# Shaping a minibinder for neural cell adhesion molecule L1-like protein

The target is an Ig-like C2-type domain of human neural cell adhesion molecule L1-like protein.

Target sequence: TKLRVSPKNPRIPKLHMLELHCESKCDSHLKHSLKLSWSKDGEAFEINGTEDGRIIIDGANLTISNVTLEDQGIYCCSAHTALDSAADITQVT

Starting binder sequence: SAKIIKKNVAKIEKVERKAFRRVKRLLKANAGKYSAKADQRIRQLKLDAMQYIVDLKNQNIVNPKVFKKEMKKLRKELRRLIKEVKKILAA

Co-folded model of the target and the binder:
């Protein structure tokens, strides 16, 4: 399984929206077992994002509304399948 | 197998989480006391370390001897990260 997070190393102005996408490529027989998760700077997000709704996670998509300086960091998408695991990162500035 | 890979990835993530929490605490303790240049240097150090960790997780190591060796290297690299962050904050 291979992951690719896009966009890579985005530089986003304050108060704009940022959407991160985690594209997965795995054998078709593994697709049903594929589980994705997101983290920031090593800390896992809750399954649907933050409680205040600023960060929303919908499987492969992570959306940040009204970007602030506190949203800077390294975002990681991780995958686990029946046979392997994979990860990829992007830095938000 | 997949269970071994998942277990090993979890061990890597635990070490990752501990190290980055320590960096976060150092930065919080020094908030407002370091330059934009220092901040940029620290961000680059964090990115390099995280890329190292991701590359390790993507290896899907199952051999316990190889994994033990790689975990020793990882812990050394994270100690280096923390040492460098402290050095930058002290300058």
């Amino acid at each position: 399984t291979k992951l690719r997070v896009s966009p890579k190393n985005p530089r986003i102005p304050k108060l704009h929206m940022l959407e991160l996408h985690c594209e997965s490529k795995c054998d078709s027989h593994l697709k049903h077992s594929l589980k994705l998760s997101w983290s920031k700077d090593g800390e896992a997000f809750e399954i649907n994002g933050t409680e205040d709704g600023r960060i929303i996670i919908d499987g492969a998509n992570l959306t940040i509304s009204n970007v602030t300086l506190e949203d800077q960091g390294i975002y990681c998408c991780s995958a686990h399948t029946a046979l392997d695991s994979a990860a990829d990162i992007t830095q938000v500035t | 197998s997949a269970k071994i890979i998942k277990k090993n990835v979890a061990k890597i993530e635990k070490v990752e989480r501990k190290a980055f929490r320590r960096v976060k605490r150092l930065l919080k303790a020094n908030a407002g006391k370091y330059s934009a240049k220092a901040d940029q240097r620290i961000r680059q150090l964090k990115l390099d370390a995280m890329q190292y960790i991701v590359d390790l997780k993507n290896q899907n190591i199952v051999n316990p001897k190889v994994f033990k060796k790689e975990m020793k290297k990882l812990r050394k690299e994270l100690r280096r990260l923390i040492k460098e962050v402290k050095k930058i904050l002290a300058a």

All structures and binding effects described here come from calculation, not from measurement.

## The second helix and the loop beyond it

The first step swaps K to N at position 57, in the binder's second helix, and the result is a predicted loss. The lysine brushes the target's C76, S78, S85 and A87, while the shorter asparagine keeps only a faint contact with S85. Reach or positive charge may matter over these strands. The starting sequence remains the working design.

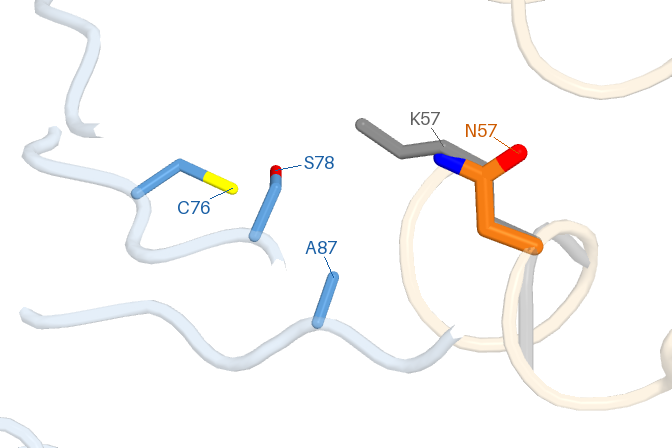
K to N at binder position 57, with the old side chain in gray, the new one in orange and the target's C76, S78 and A87 in blue. These views use one predicted model apiece and draw its polar contacts as dashes; only those that persist from model to model count as bonds in the text.

Next comes L to F at position 47, which leaves predicted binding about the same. Leucine rests against the target's I74 and Q91, and phenylalanine adds I89 to these. The binder's V54 loses its own contact with I89, however, so the changes may cancel. The working design keeps leucine.

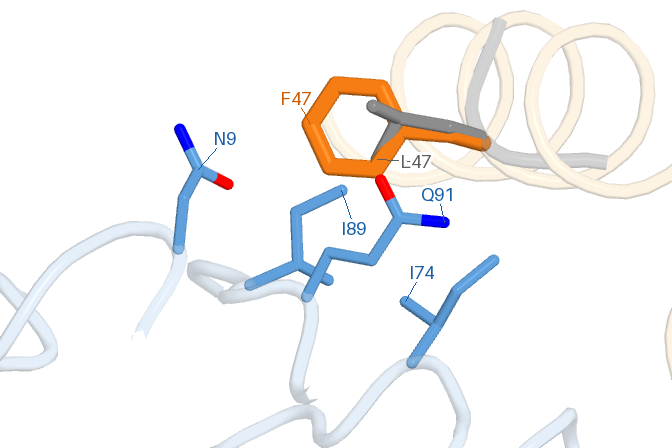
L to F at binder position 47, with the target's N9, I74, I89 and Q91.

Swapping N to K at position 60 is strongly disfavored by the calculation. This loop asparagine hydrogen-bonds to both the backbone and the side chain of the target's S85. With lysine, the binder cannot be placed reliably, so there are no new contacts to compare. A short amide that can donate and accept hydrogen bonds probably suits S85 better than a long, charged chain that can only donate. N60 stays.

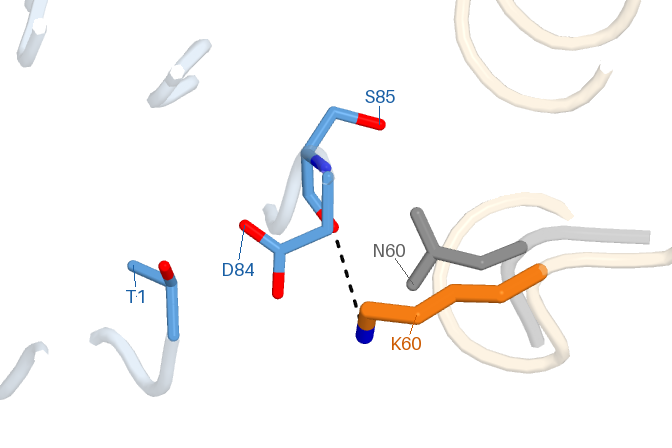
N to K at binder position 60, with the target's T1, D84 and S85.

## The N-terminal tip and positions along both helices

With A to G at position 2, the design is predicted to bind more tightly. Alanine, at the start of the first helix, sits against L83 in a target loop. Glycine only grazes A82 and L83, but the binder's I5 now meets the target's D84. Removing the methyl group may let the helix tip settle more comfortably beside the loop. G2 joins the working design.

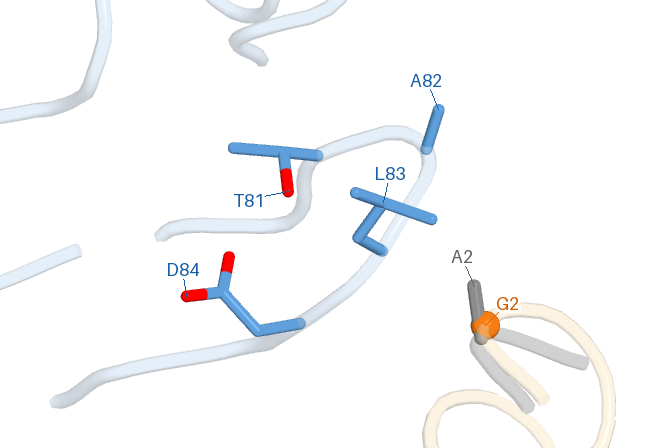
A to G at binder position 2, with the target's T81, A82, L83 and D84.

Farther along the first helix, R to E at position 22 makes no appreciable difference to the prediction. Neither side chain has a lasting contact with the target, which is probably why even a charge reversal is tolerated. The swap is not kept.

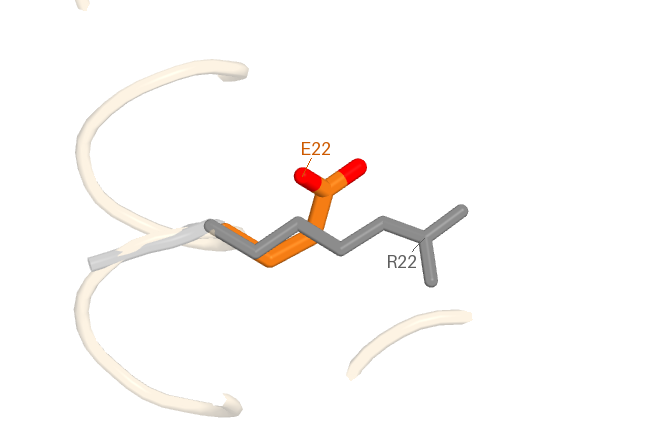
R to E at binder position 22, with no target residue near enough to draw.

Q to R at position 51, in the second helix, also comes out level in the calculation. Glutamine lies against the target's I89, whereas arginine only skims it, suggesting that this particular contact contributes little. Q51 remains.

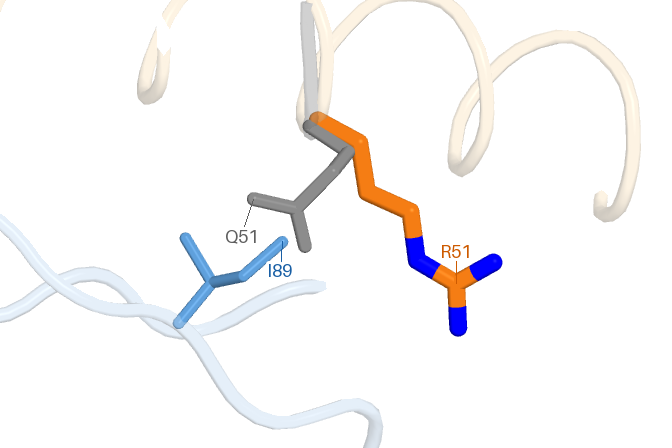
Q to R at binder position 51, with the target's I89.

The next step, S to V at position 1, brings a large predicted loss. Both residues make only glancing contact with the target's L83, so the contacts do not explain the result. A small polar residue may suit the start of the helix better than a branched, hydrophobic one. The working design retains serine.

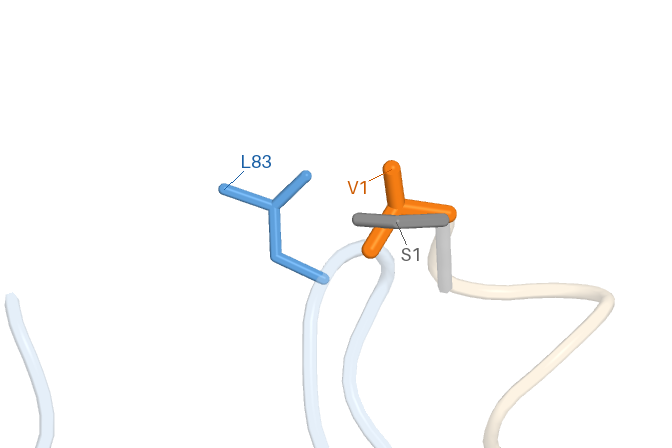
S to V at binder position 1, with the target's L83.

## The second helix against the target's strands

Changing V to G at position 54 is predicted to make binding much weaker. Valine nestles against the target's A87, a natural pairing of compact nonpolar groups, while the glycine variant yields no dependable model of the complex. Glycine removes the side chain and tends to loosen the middle of a helix, and either effect could contribute. The swap is dropped.

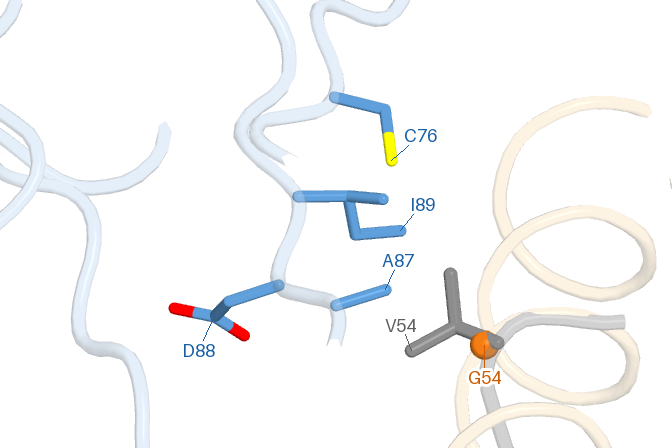
V to G at binder position 54, with the target's C76, A87, D88 and I89.

The calculation also strongly disfavors V to F at position 54. Again, valine's fit against the target's A87 gives way to an uncertain binding arrangement. Together, the two swaps suggest a tight space that glycine leaves empty and an aromatic ring overfills. V54 stays.

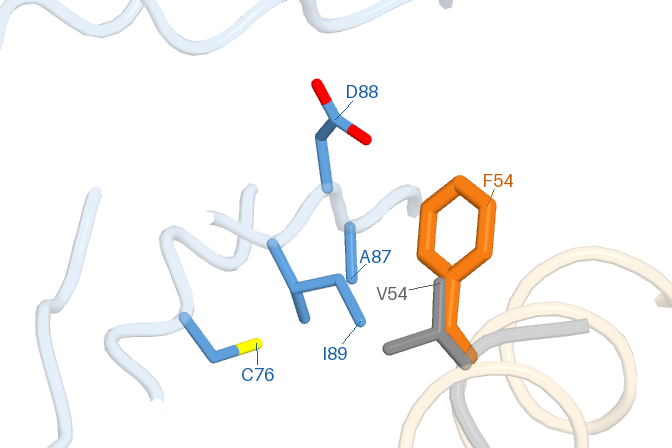
V to F at binder position 54, with the target's C76, A87, D88 and I89.

K to R at position 57 leaves the prediction essentially unchanged. In place of lysine's light contacts, arginine hydrogen-bonds to the target's S78 and S85 and leans on A87. The binder's R43 also gains a hydrogen bond to the target's Q72, but its N60 loses the bond to the S85 side chain, which may offset the additions. Given the earlier asparagine result, a long, positive residue seems to suit this spot. Lysine is retained.

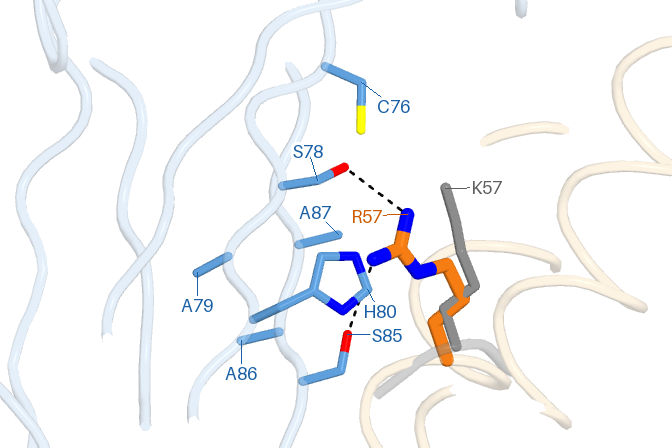
K to R at binder position 57, with target residues including S78, S85 and A87.

With K to Y at position 46, the design is predicted to bind more weakly. Lysine only brushes the target's D41 and I74, while tyrosine presses against both and hydrogen-bonds to D41. These fuller contacts do not account for the loss, though burying part of a charged aspartate under a ring could carry a cost. The swap is set aside.

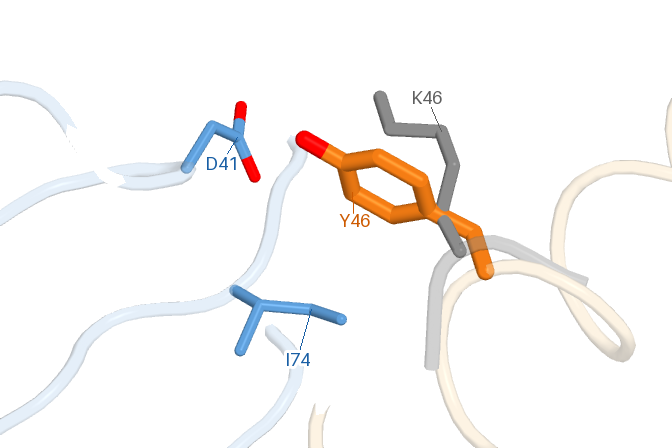
K to Y at binder position 46, with the target's D41 and I74.

K to E at position 46 gives a predicted gain. Glutamate gives up the faint contact with the target's D41 and still grazes I74, while the binder's R43 comes to rest against the target's Q72. One possibility is that glutamate, about a helical turn from R43, helps orient that arginine through charge attraction. On that reading, supporting a neighbor is more useful here than pressing into the target as tyrosine does. E46 enters the working design.

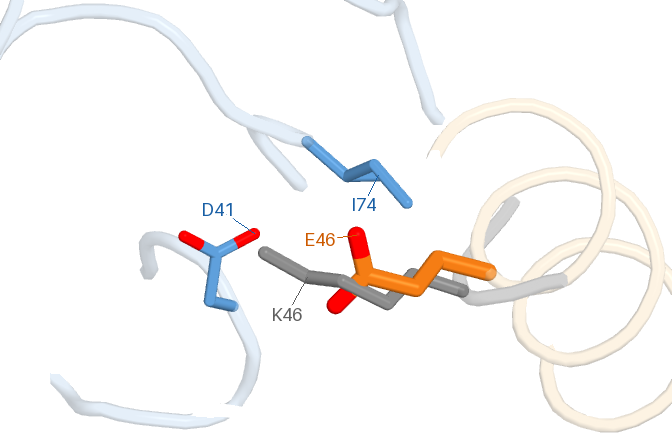
K to E at binder position 46, with the target's D41 and I74.

## The target's loops and neighboring strands

Back at the binder's tip, G to W at position 2 produces a large predicted loss. Tryptophan lies firmly against the target's A82 and L83, which glycine only skims. Meanwhile, the binder's I5 loses contact with the target's D84, and its V9 with the target's H80. The bulky ring may prop the helix away from the target, an idea that fits the predicted preference for glycine over both alanine and tryptophan. G2 stays.

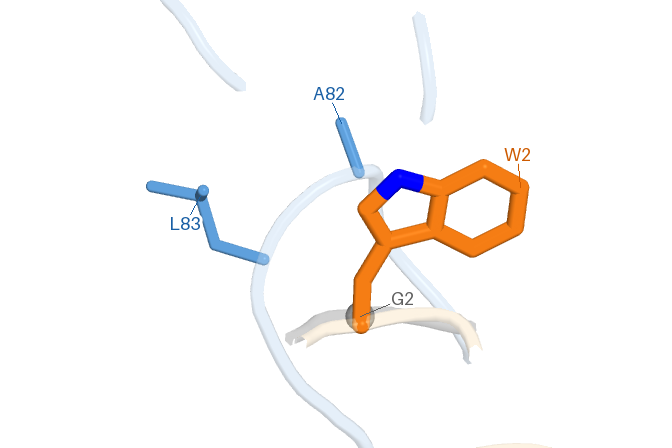
G to W at binder position 2, with the target's A82 and L83.

R to Q at position 17, in the first helix, is neutral in the calculation. Arginine lies along E43 in a target loop, and glutamine preserves that contact while adding a hydrogen bond to it. A positive charge therefore appears dispensable here, even beside an acidic residue. The working design keeps arginine.

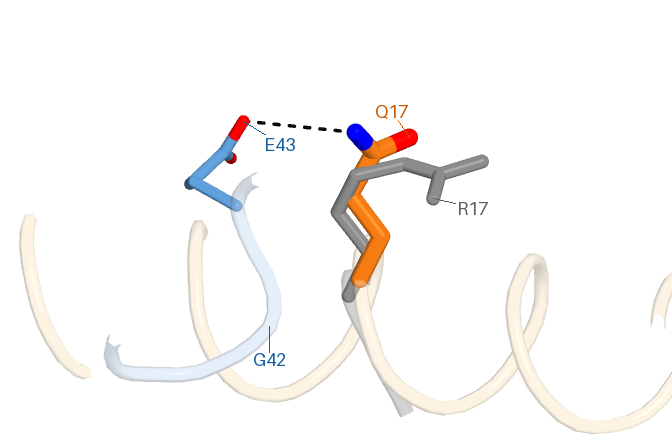
R to Q at binder position 17, with the target's G42 and E43.

L to Y at position 47 is favored by the calculation. Leucine sits against the target's I74 and Q91, whereas tyrosine covers I89 and Q91. Since phenylalanine makes no clear difference, the hydroxyl may help a ring suit this mixed nonpolar and polar patch. That is tentative, as no hydrogen bond from it appears and the two rings are tried in different working designs. Y47 is carried forward.

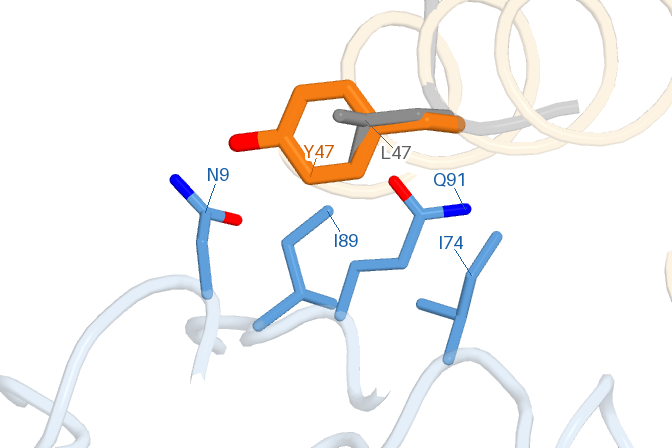
L to Y at binder position 47, with the target's N9, I74, I89 and Q91.

A predicted loss follows the swap of E to I at position 13, in the first helix. Glutamate just reaches the target's S78, while isoleucine finds no consistent partner. The binder's N60 gains a contact with the target's D84, apparently without making up the difference. A flexible polar side chain may suit the serine's surroundings better than a hydrophobic one. E13 remains.

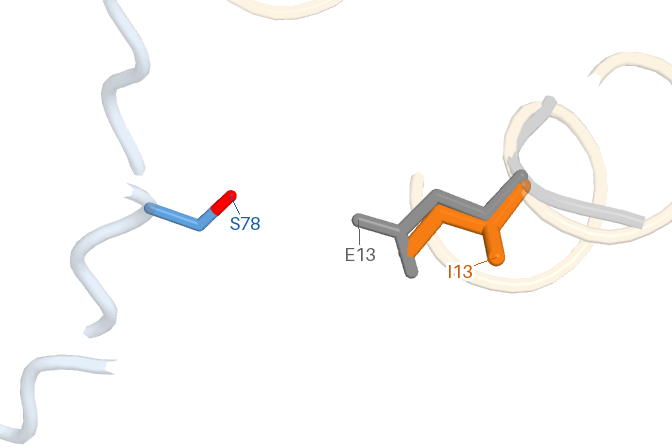
E to I at binder position 13, with the target's S78.

R to S at position 17 is disfavored by the calculation. Serine loses arginine's contact with the target's E43 and only brushes G42, and the binder's R21 no longer lies closely against E43 either. Because uncharged glutamine is tolerated here, lost length is a likelier cause than lost charge. R17 is kept.

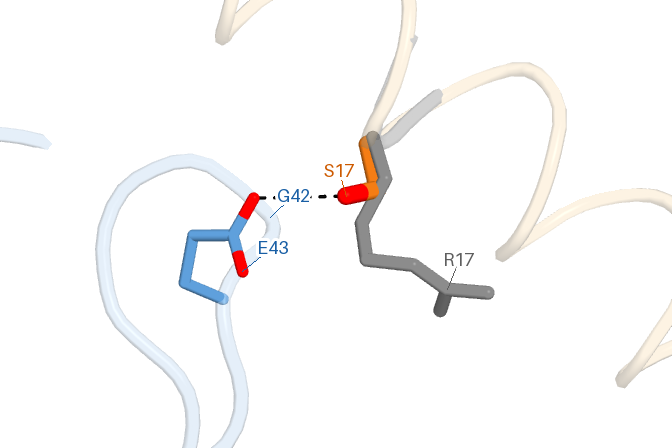
R to S at binder position 17, with the target's G42 and E43.

## The whole interface

The best design combines A to G at position 2, K to E at position 46 and L to Y at position 47. It is predicted to bind much more tightly than the starting design, and its interface is modelled with confidence.

Final binder sequence: SGKIIKKNVAKIEKVERKAFRRVKRLLKANAGKYSAKADQRIRQLEYDAMQYIVDLKNQNIVNPKVFKKEMKKLRKELRRLIKEVKKILAA

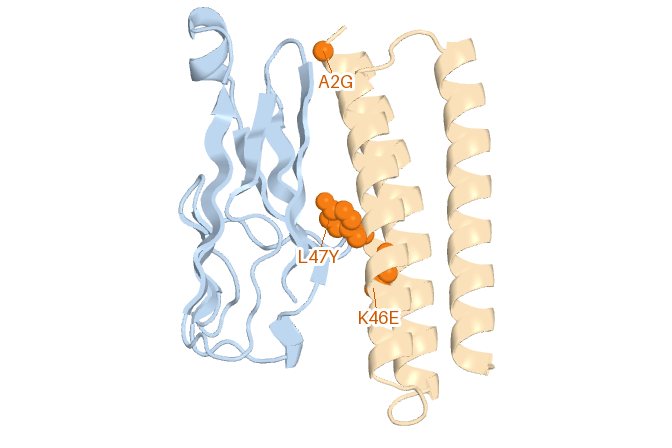
The final complex, with the target in pale blue, the binder in pale orange and the side chains that differ from the start as orange spheres.

The predictions favor a binder whose second helix lies across the target's strands. They call for a compact hydrophobic valine at position 54 against the target's A87, a tyrosine at 47 over I89 and Q91, and an asparagine at 60 to hydrogen-bond with S85. Position 57 does best with a long, positive side chain, and position 46 with glutamate. The binder's M50 also covers the target's D41, I74 and I89, while its R43 and N58 hydrogen-bond to the target's Q72 and A87 backbone, respectively, though no swap tests these three positions.

Along the first helix, the calculation prefers serine at position 1 and glycine at 2, with I5 and V9 meeting the target's D84 and H80. It favors glutamate over isoleucine at 13. Beside the target's E43, where the binder's R21 forms a salt bridge, it wants a long polar residue at 17, charged or not.

The predictions argue against bulk at position 2, valine at 1, tyrosine at 46, lysine at 60, shortened side chains at 17 and 57, and either glycine or a large ring at 54. They also caution against judging a side chain by its own contacts alone, since one that touches more of this target can still leave the whole design with weaker predicted binding.